# Fitting an antibody Fv to a charged helical surface

A surface rich in lysine, arginine and glutamate is chemically awkward to bind. Covering its charges strips away water that must be replaced by polar partners, while much of the available nonpolar area lies along the flexible stems of those same side chains. The largely helical site considered here, on a carrier domain-containing protein from Burkholderiaceae, posed this problem. All structures and binding effects described below were computed, and none was measured.

Target sequence: MSLSMNNKGIESKVIEIVARTFDVDQSEITMDTIAADVDGWDSLAHATLVIRLEKNFNTTLDLKKASAAQSLGDIVSLIEASIK

Starting Fv: VH: DVQLQESGPSLVKPSQTLSLTCSVTGDSITSDELSWIRKFPGNRLEYMGYVFYNGYKGYNPSLKSRISITRDTSKNQYYLDLNSVTTEDTATYYCANENPEYWGQGTLVTVSA VL: DIVLTQSPATLSVTPGNSVSLSCRASQSVDGFLHWYQQKSHESPRLLIKYAKTLQSGIPSRFSGSGSGTDFTLSINSVETEDFGMYFCQQGLLLPYTFGGGTKLEIK

Co-folded model of the target and the binder:
Amino acid sequence: MSLSMNNKGIESKVIEIVARTFDVDQSEITMDTIAADVDGWDSLAHATLVIRLEKNFNTTLDLKKASAAQSLGDIVSLIEASIK
Amino acid sequence: DVQLQESGPSLVKPSQTLSLTCSVTGDSITSDELSWIRKFPGNRLEYMGYVFYNGYKGYNPSLKSRISITRDTSKNQYYLDLNSVTTEDTATYYCANENPEYWGQGTLVTVSA
Amino acid sequence: DIVLTQSPATLSVTPGNSVSLSCRASQSVDGFLHWYQQKSHESPRLLIKYAKTLQSGIPSRFSGSGSGTDFTLSINSVETEDFGMYFCQQGLLLPYTFGGGTKLEIK
């Protein structure tokens, strides 16, 4: 059974975008990361992050699901669904 | 429309630091980052790195020990410093917005004794 | 680093004919594959973003296809202004990388 080594491309890209948006080390970010773990990730910054993700992935995210996302893994799942 | 213009010396001696400036004019509401890319003789392109508007940087690992990309928001200028150059750093250097999307015209830098 | 292999290295074509340029990635880049044109003495010009998205101002005779590891730039009915170098670039993982290019030249 192949571990999803190539699936990590999207995760790595999202981690990079989050890291640069909030100016934090990528090593501090995982799929379980929540907004409370990251300084400056309030509701306004969350909206900014969603716009950056849409731009960087050339996609449109479901705004209701994006605002309800609780972890970075949830956001990654939304992105994966939107580009399929 | 956004316009980018590279400037700096066209000749640098080995072991010195190559220093270039990118001047950005025009308005791009969505432009959050500035990248440096170089094109070697023989048409090989190399992505060097970027700086994000808040100062966050992403560098090509092959250059990480020698490269610095910085910005001056008050002047809309971005800077590339590449330390300890050799003749293998001879290339045309471009700055570009985004990933990249809008490119400057490029500036040829020759590293020669 | 993700290696992008472009083929052919040189493509000779008579204006009016159609061509396809290939870009193959050493690992999946999903849809993060962009195409640039660079004519002599000019800077690169973005043609196609995200494998398939034609950029504003680019003629509709250009199109992109593919996903994962195999990508194609197609030019339907090549015009004399289309001759030059074409590069693919992956934007998924840093360092972003470029292919070695395909030179499109008049036959």

Numbering runs sequentially along each chain rather than following an antibody scheme. Binder residues are marked heavy or light, and all others belong to the target.

In the starting model, heavy Asp32, heavy Glu33 and heavy Glu98 formed salt bridges with Arg52, Arg20 and Lys55, respectively. Aromatic residues of CDR-H2 gathered around Arg20, while the light chain covered Gly9, Lys13 and the region around Phe57. Each mutant was built on, and compared with, the current lead, meaning the best design up to that point.

## 1. Heavy Pro100Ile

With heavy Pro100Ile present, the binder's hold on the target was predicted to tighten, and this mutant became the current lead. Neither proline nor isoleucine made a lasting target contact from this CDR-H3 position. Elsewhere, light Leu94 settled against Glu16, while light-chain packing against Ile10 and Asn56 and a hydrogen bond to Asn58 were lost. Removing proline's backbone constraint may have let the loop adjust, but the contacts did not explain the gain.

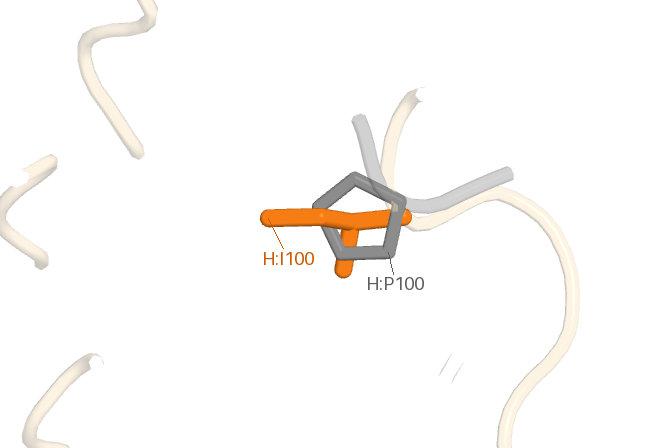
Heavy Pro100Ile, with the old side chain gray and the new one orange; target residues, blue in close-ups, are too distant to appear here. These views use one predicted model apiece and draw its polar contacts as dashes; the text goes by what most predictions agree on, which may be fewer bonds.

## 2. Heavy Tyr56Arg

Modeling suggested that, upon heavy Tyr56Arg, the binder lost much of its affinity. The CDR-H2 tyrosine had rested against Ala19, Arg20 and Asp23 and hydrogen-bonded to Gln26, whereas the mutant could not be placed reliably. Exchanging a broad ring for a flexible cation beside Arg20 plausibly cost packing and added repulsion.

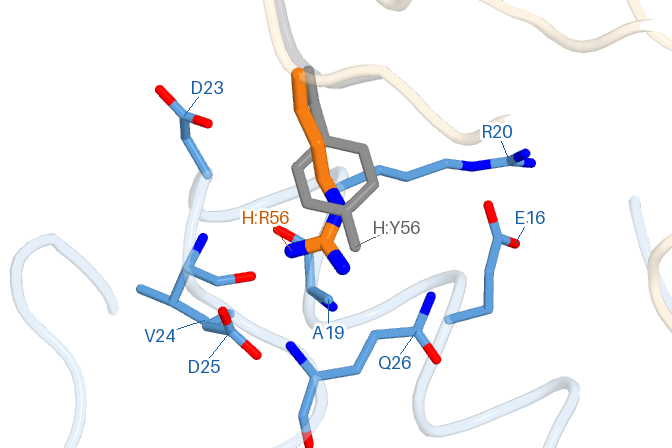
Heavy Tyr56Arg laid onto the earlier design's pose, near Ala19, Arg20, Asp23 and Gln26.

## 3. Light Gln27Met

Light Gln27Met roughly matched the current lead in predicted binding and was not retained. The CDR-L1 glutamine had touched and hydrogen-bonded to Asn6, while methionine leaned on Met5 instead. A polar contact was apparently traded for a nonpolar one of similar value.

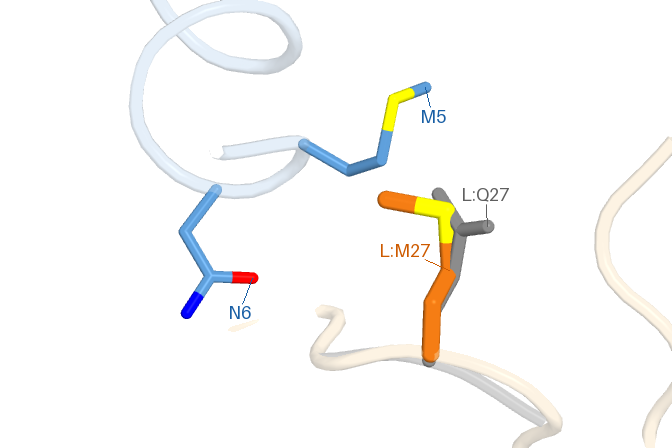
Light Gln27Met beside Met5 and Asn6.

## 4. Heavy Asn54Thr and heavy Glu98Tyr

With heavy Asn54Thr and heavy Glu98Tyr together, the computed grip was far looser, and no dependable bound arrangement emerged. The CDR-H2 asparagine had hydrogen-bonded to the Arg20 backbone, while the CDR-H3 glutamate only grazed Arg20 and Asn56 in the current lead. Threonine may have missed that bond, or tyrosine may have crowded the interface, but their effects could not be separated.

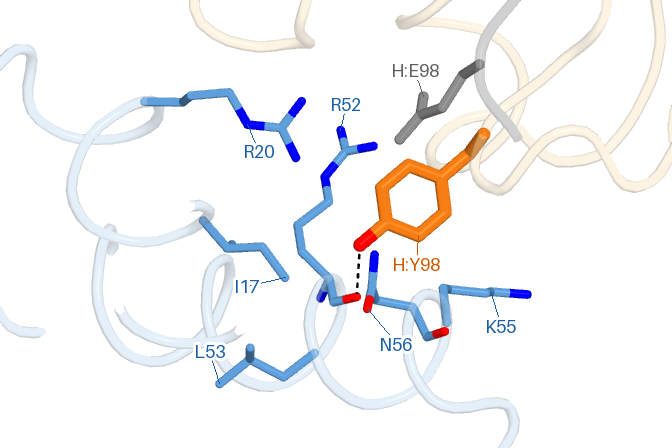
Heavy Glu98Tyr near Arg20, Arg52, Lys55 and Asn56.

## 5. Light Leu92Val and light Leu94Gly

Light Leu92Val with light Leu94Gly was predicted to impair binding severely. These CDR-L3 leucines had covered Gly9 and Lys13 (light Leu92) and Glu16 (light Leu94), and the mutant's position on the target was uncertain. Both mutations removed nonpolar surface, and glycine could also have loosened the loop, so neither could be blamed alone.

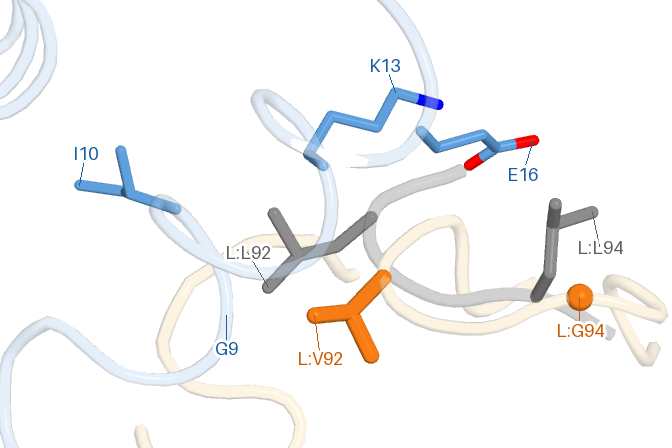
Light Leu92Val and light Leu94Gly with Gly9, Ile10, Lys13 and Glu16.

## 6. Light Leu92Gly

Here light Leu92Gly alone sharply lowered modeled binding and left no credible complex. Because Gly9 has no side chain, it exposes a patch of helix that a leucine can cover while also meeting the stem of Lys13. A glycine in the binder presumably left that space empty.

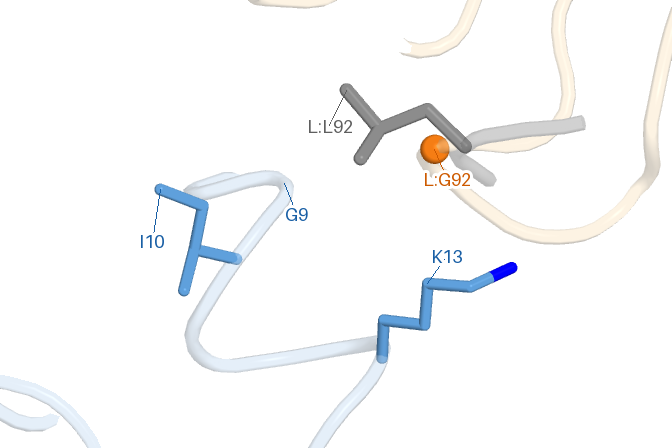
Light Leu92Gly facing Gly9, Ile10 and Lys13.

## 7. Light Leu92Trp

Once light Leu92Trp was introduced, the binder's hold was expected to loosen greatly. Leucine's fit against Gly9 and Lys13 again gave way to an unresolved binding mode. The rigid indole was probably too large, which, taken with the smaller replacements, suggested a space suited to leucine's size and shape.

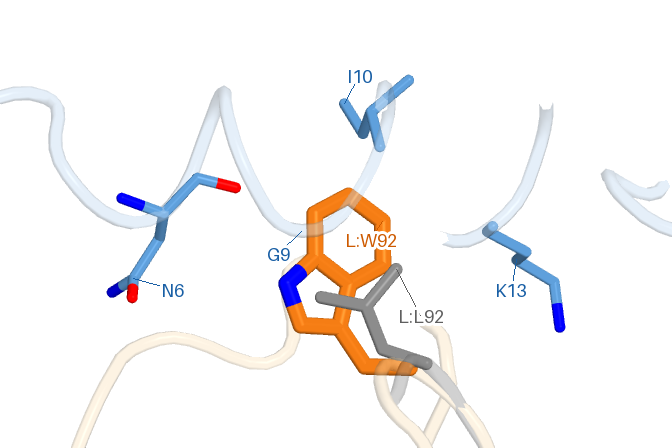
Light Leu92Trp superimposed on the earlier design's pose, with Asn6, Gly9, Ile10 and Lys13.

## 8. Light Thr53Val

Modeling indicated that, after light Thr53Val, the binder retained about the same affinity, and the current lead stood. Threonine and the similarly shaped valine both merely brushed Asn58 from CDR-L2. The starting hydrogen bond to Asn58 had already gone, so the hydroxyl seemingly had little left to contribute.

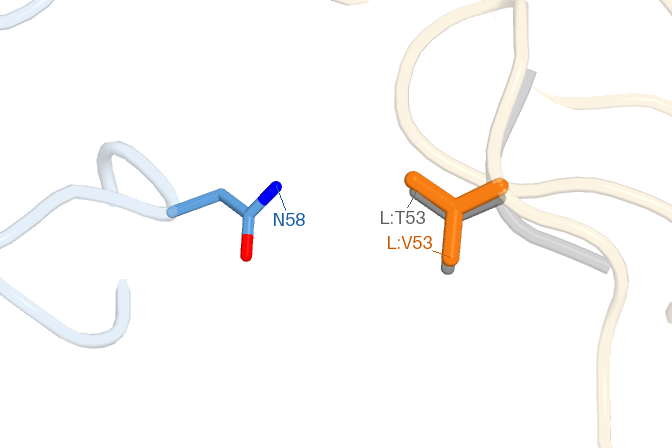
Light Thr53Val next to Asn58.

## 9. Light Thr53His

With light Thr53His, the current lead was again approximately equaled in the predictions, and threonine was kept. Histidine, like threonine, made only glancing contact with Asn58. Tolerance of both a small aliphatic group and a polar ring suggested a permissive position at the rim.

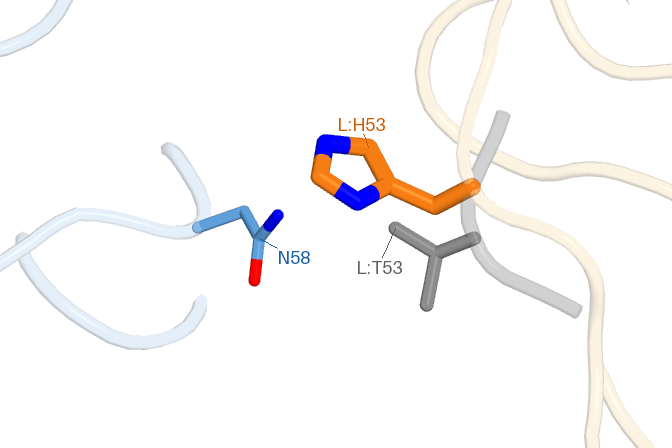
Light Thr53His next to Asn58.

## 10. Heavy Tyr56Gly

The heavy Tyr56Gly mutant's modeled grip was much looser than before. Glycine could supply neither the ring that had covered Ala19, Arg20 and Asp23 nor the bond to Gln26, and no trustworthy placement was found. Since no charge was added, losing the tyrosine appeared damaging in itself.

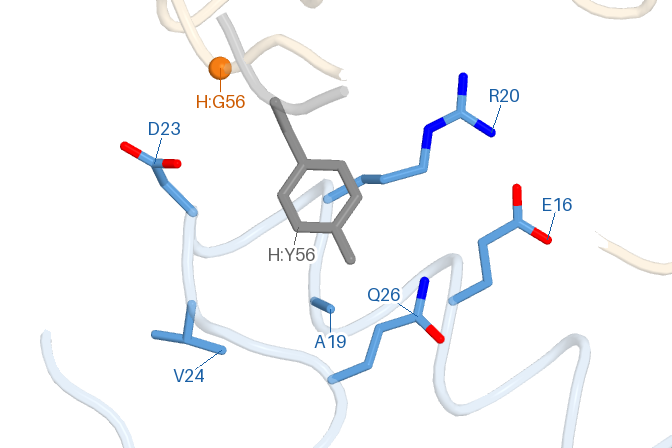
Heavy Tyr56Gly near Ala19, Arg20, Asp23 and Gln26.

## 11. Heavy Glu33Asp and heavy Tyr56Trp

Heavy Glu33Asp combined with heavy Tyr56Trp was predicted to impair binding. The binder shifted: the shortened CDR-H1 acid paired with Arg52 instead of Arg20, and tryptophan lay against Thr21, away from the tyrosine's partners. The heavy Asp32 salt bridge to Arg52 disappeared, as did hydrogen bonds from heavy Tyr50 to Glu16 and from heavy Asn54 to the Arg20 backbone. New contacts from light Asp30 to Met5, Asn6 and Gly9 evidently did not compensate. Which mutation drove the shift was not established.

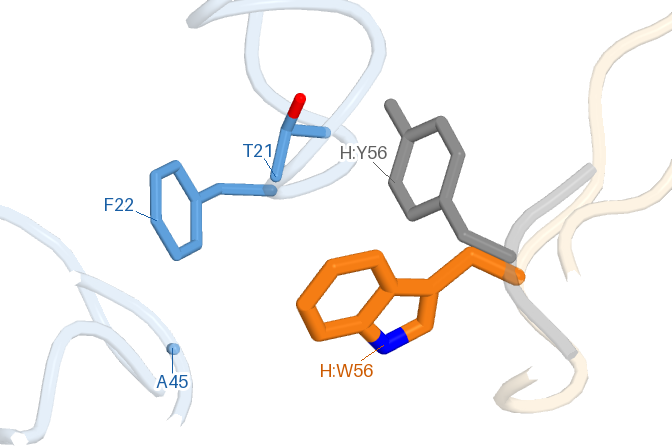
Heavy Tyr56Trp, with the old binder laid onto the new pose, near Thr21, Phe22 and Ala45.

## 12. Light Phe32Gly

Here light Phe32Gly lowered computed binding. The CDR-L1 ring had lain against Lys13 and Phe57, a chemically suitable pairing with an aliphatic stem and another aromatic ring, whereas glycine made no persistent contact. Heavy Tyr56 also lost touch with Asp23. Light Asp30 gained packing with Ile10, and light Tyr50 with Asn56 and Phe57, but apparently too little to replace the ring.

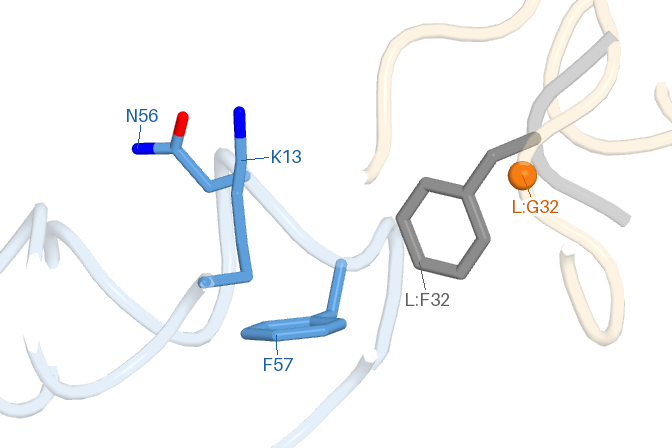
Light Phe32Gly with Lys13, Asn56 and Phe57.

## 13. Heavy Tyr50Ile

With heavy Tyr50Ile in place, the binder's hold was predicted to weaken drastically, and its bound position became unclear. This CDR-H2 tyrosine had hydrogen-bonded to Glu16 while resting against Arg20. Isoleucine lacks both the hydroxyl and the flat face, so hydrophobicity alone seemed insufficient.

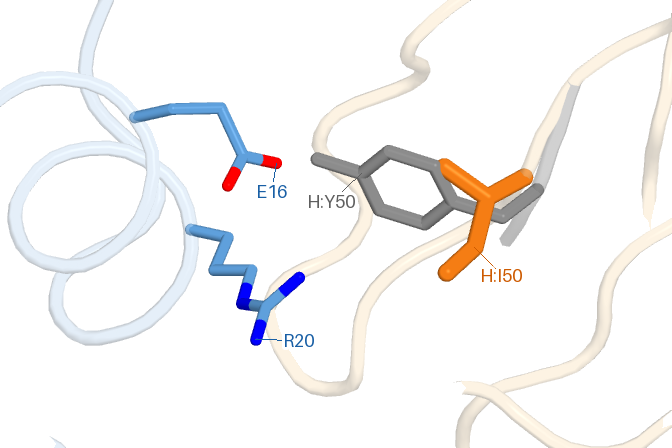
Heavy Tyr50Ile laid onto the earlier design's pose, with Glu16 and Arg20.

## 14. Heavy Asn99Tyr and light Asp30Phe

Modeling suggested that, upon heavy Asn99Tyr and light Asp30Phe, the binder gained affinity, and both entered the current lead. In CDR-H3, an asparagine that scarcely reached Asn56 became a tyrosine lying against Lys55 and Asn56. In CDR-L1, an aspartate that skimmed Ile10 became a phenylalanine covering Asn6 and Ile10. Light Tyr50 regained packing with Asn56, although light Leu93 and light Leu94 drew away from Gly9 and Glu16. Both rings plausibly filled underused space, but the gain could be assigned only to the pair.

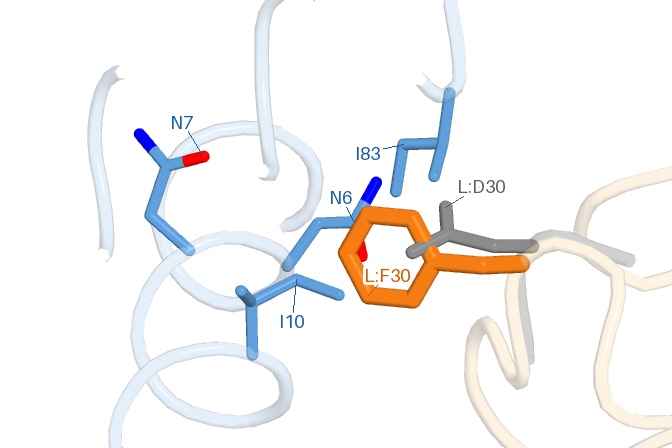
Light Asp30Phe among Asn6, Asn7, Ile10 and Ile83.

## 15. Heavy Glu33Asp

When heavy Glu33Asp was made alone, the current lead remained the better predicted binder. Both acids formed a salt bridge with Arg20, so the contacts did not account for the loss. Aspartate is one methylene shorter and may have reached Arg20 less comfortably, consistent with its change of partner in mutant 11.

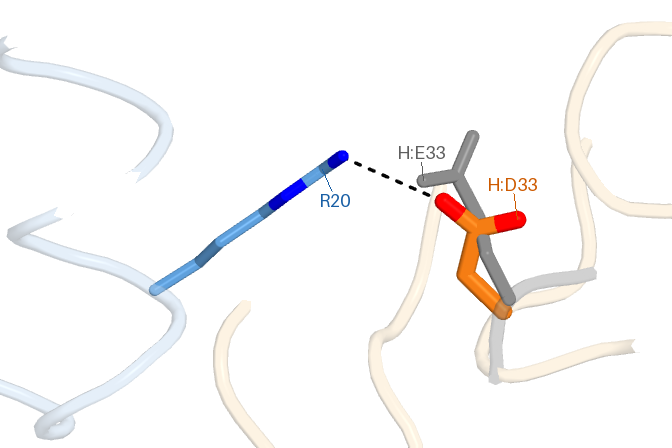
Heavy Glu33Asp facing Arg20.

## 16. Heavy Gly58Asn

The heavy Gly58Asn mutant's computed grip was tighter than before, and it became the current lead. Glycine had made no stable contact from this CDR-H2 position, and asparagine only lightly met Glu16 and Gln26. Heavy Tyr50 and light Leu94 now pressed against Glu16, and light Leu93 returned to Gly9, while light Tyr50 lost its packing and hydrogen bond with Asn56. The benefit may therefore have been indirect, through better seating around Glu16.

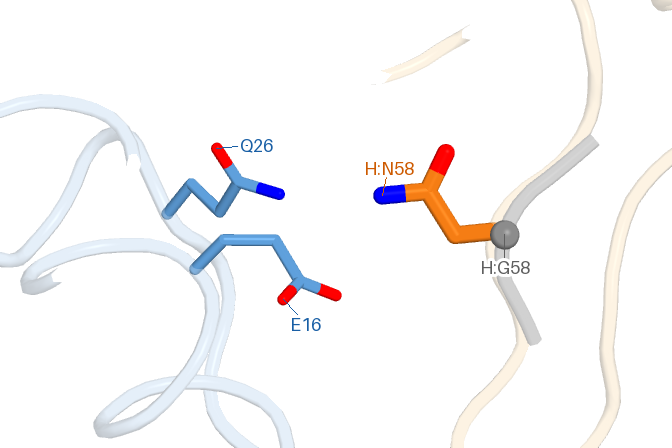
Heavy Gly58Asn near Glu16 and Gln26.

## 17. Light Leu93Asn

Light Leu93Asn was predicted to make little difference to binding and was not carried forward. Both CDR-L3 residues lay against Gly9, and asparagine added a hydrogen bond to its backbone. That bond may only have repaid the cost of removing water from the amide.

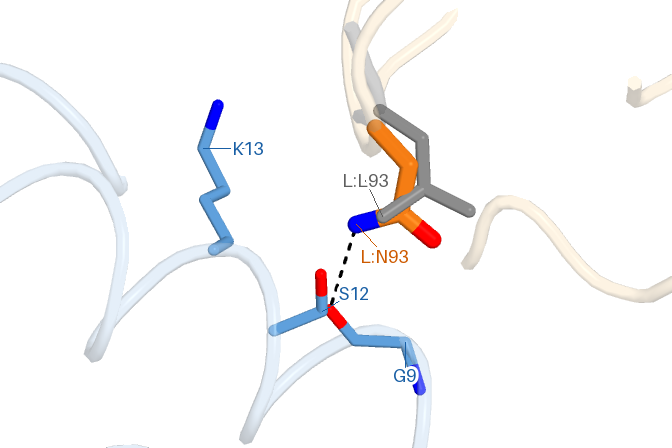
Light Leu93Asn with Gly9, Ser12 and Lys13.

## 18. Light Gly91Lys

Here light Gly91Lys greatly lowered predicted binding, although the backbone hydrogen bond from this CDR-L3 position to Lys13 survived. Light Tyr96 gained bonds to Lys13 and Glu16, and light Tyr50 met Asn56. However, heavy Tyr99 left Asn56, and light Leu93 and light Leu94 left Gly9 and Glu16. These exchanges did not clearly explain so large a loss, though a long cation near Lys13 could have caused crowding or repulsion.

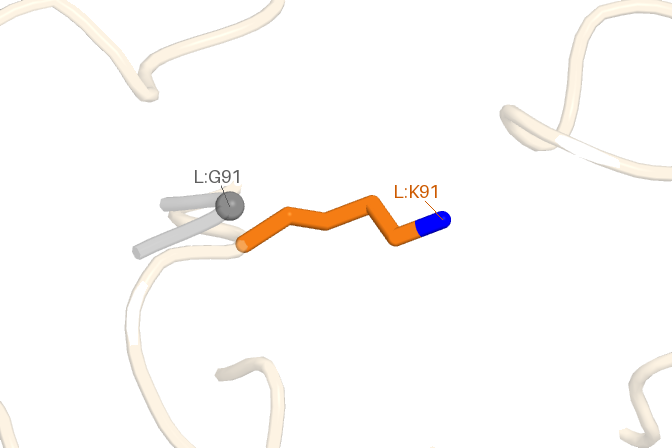
Light Gly91Lys, with no target residue near enough to be drawn.

## The resulting design and the preferences of the site

The best design carried heavy Gly58Asn, heavy Asn99Tyr, heavy Pro100Ile and light Asp30Phe. It was predicted to bind far better than the starting Fv, and its interface was modeled with confidence.

Final Fv: VH: DVQLQESGPSLVKPSQTLSLTCSVTGDSITSDELSWIRKFPGNRLEYMGYVFYNGYKNYNPSLKSRISITRDTSKNQYYLDLNSVTTEDTATYYCANEYIEYWGQGTLVTVSA VL: DIVLTQSPATLSVTPGNSVSLSCRASQSVFGFLHWYQQKSHESPRLLIKYAKTLQSGIPSRFSGSGSGTDFTLSINSVETEDFGMYFCQQGLLLPYTFGGGTKLEIK

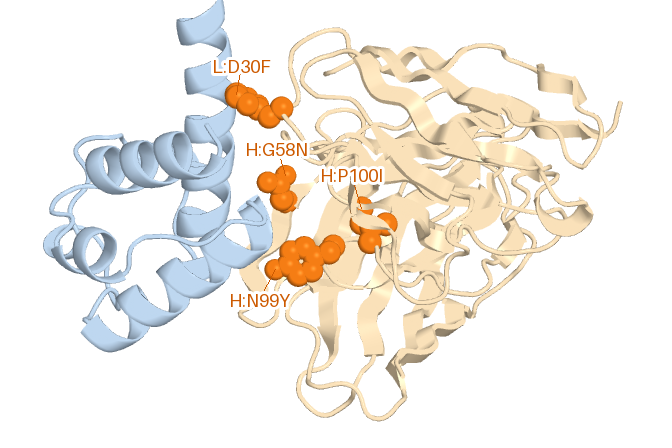
The whole final complex, with the target pale blue, the binder pale orange and side chains that differ from the start as orange spheres.

The predictions favored an aromatic and acidic surround for Arg20: tyrosines at heavy 50 and 56, which also bonded to Glu16 and Gln26, and glutamate rather than aspartate at heavy 33. Heavy Asp32, heavy Phe52 and heavy Asn54 completed the network around Arg20 and Arg52, although none was tested alone. Around Gly9 and Lys13, the preference was for phenylalanine at light 32, glycine at light 91 and leucine at light 92.

Beyond this core, the predictions favored aromatic rings at heavy 99 and light 30 as a pair, together with asparagine at heavy 58 and isoleucine at heavy 100, both probably acting indirectly. Light 27, 53 and 93 tolerated the replacements tried without benefit. The models argued against stripping out core rings, resizing light Leu92, shortening heavy Glu33, or placing a positive side chain at heavy 56 or light 91, beside the target's own cations.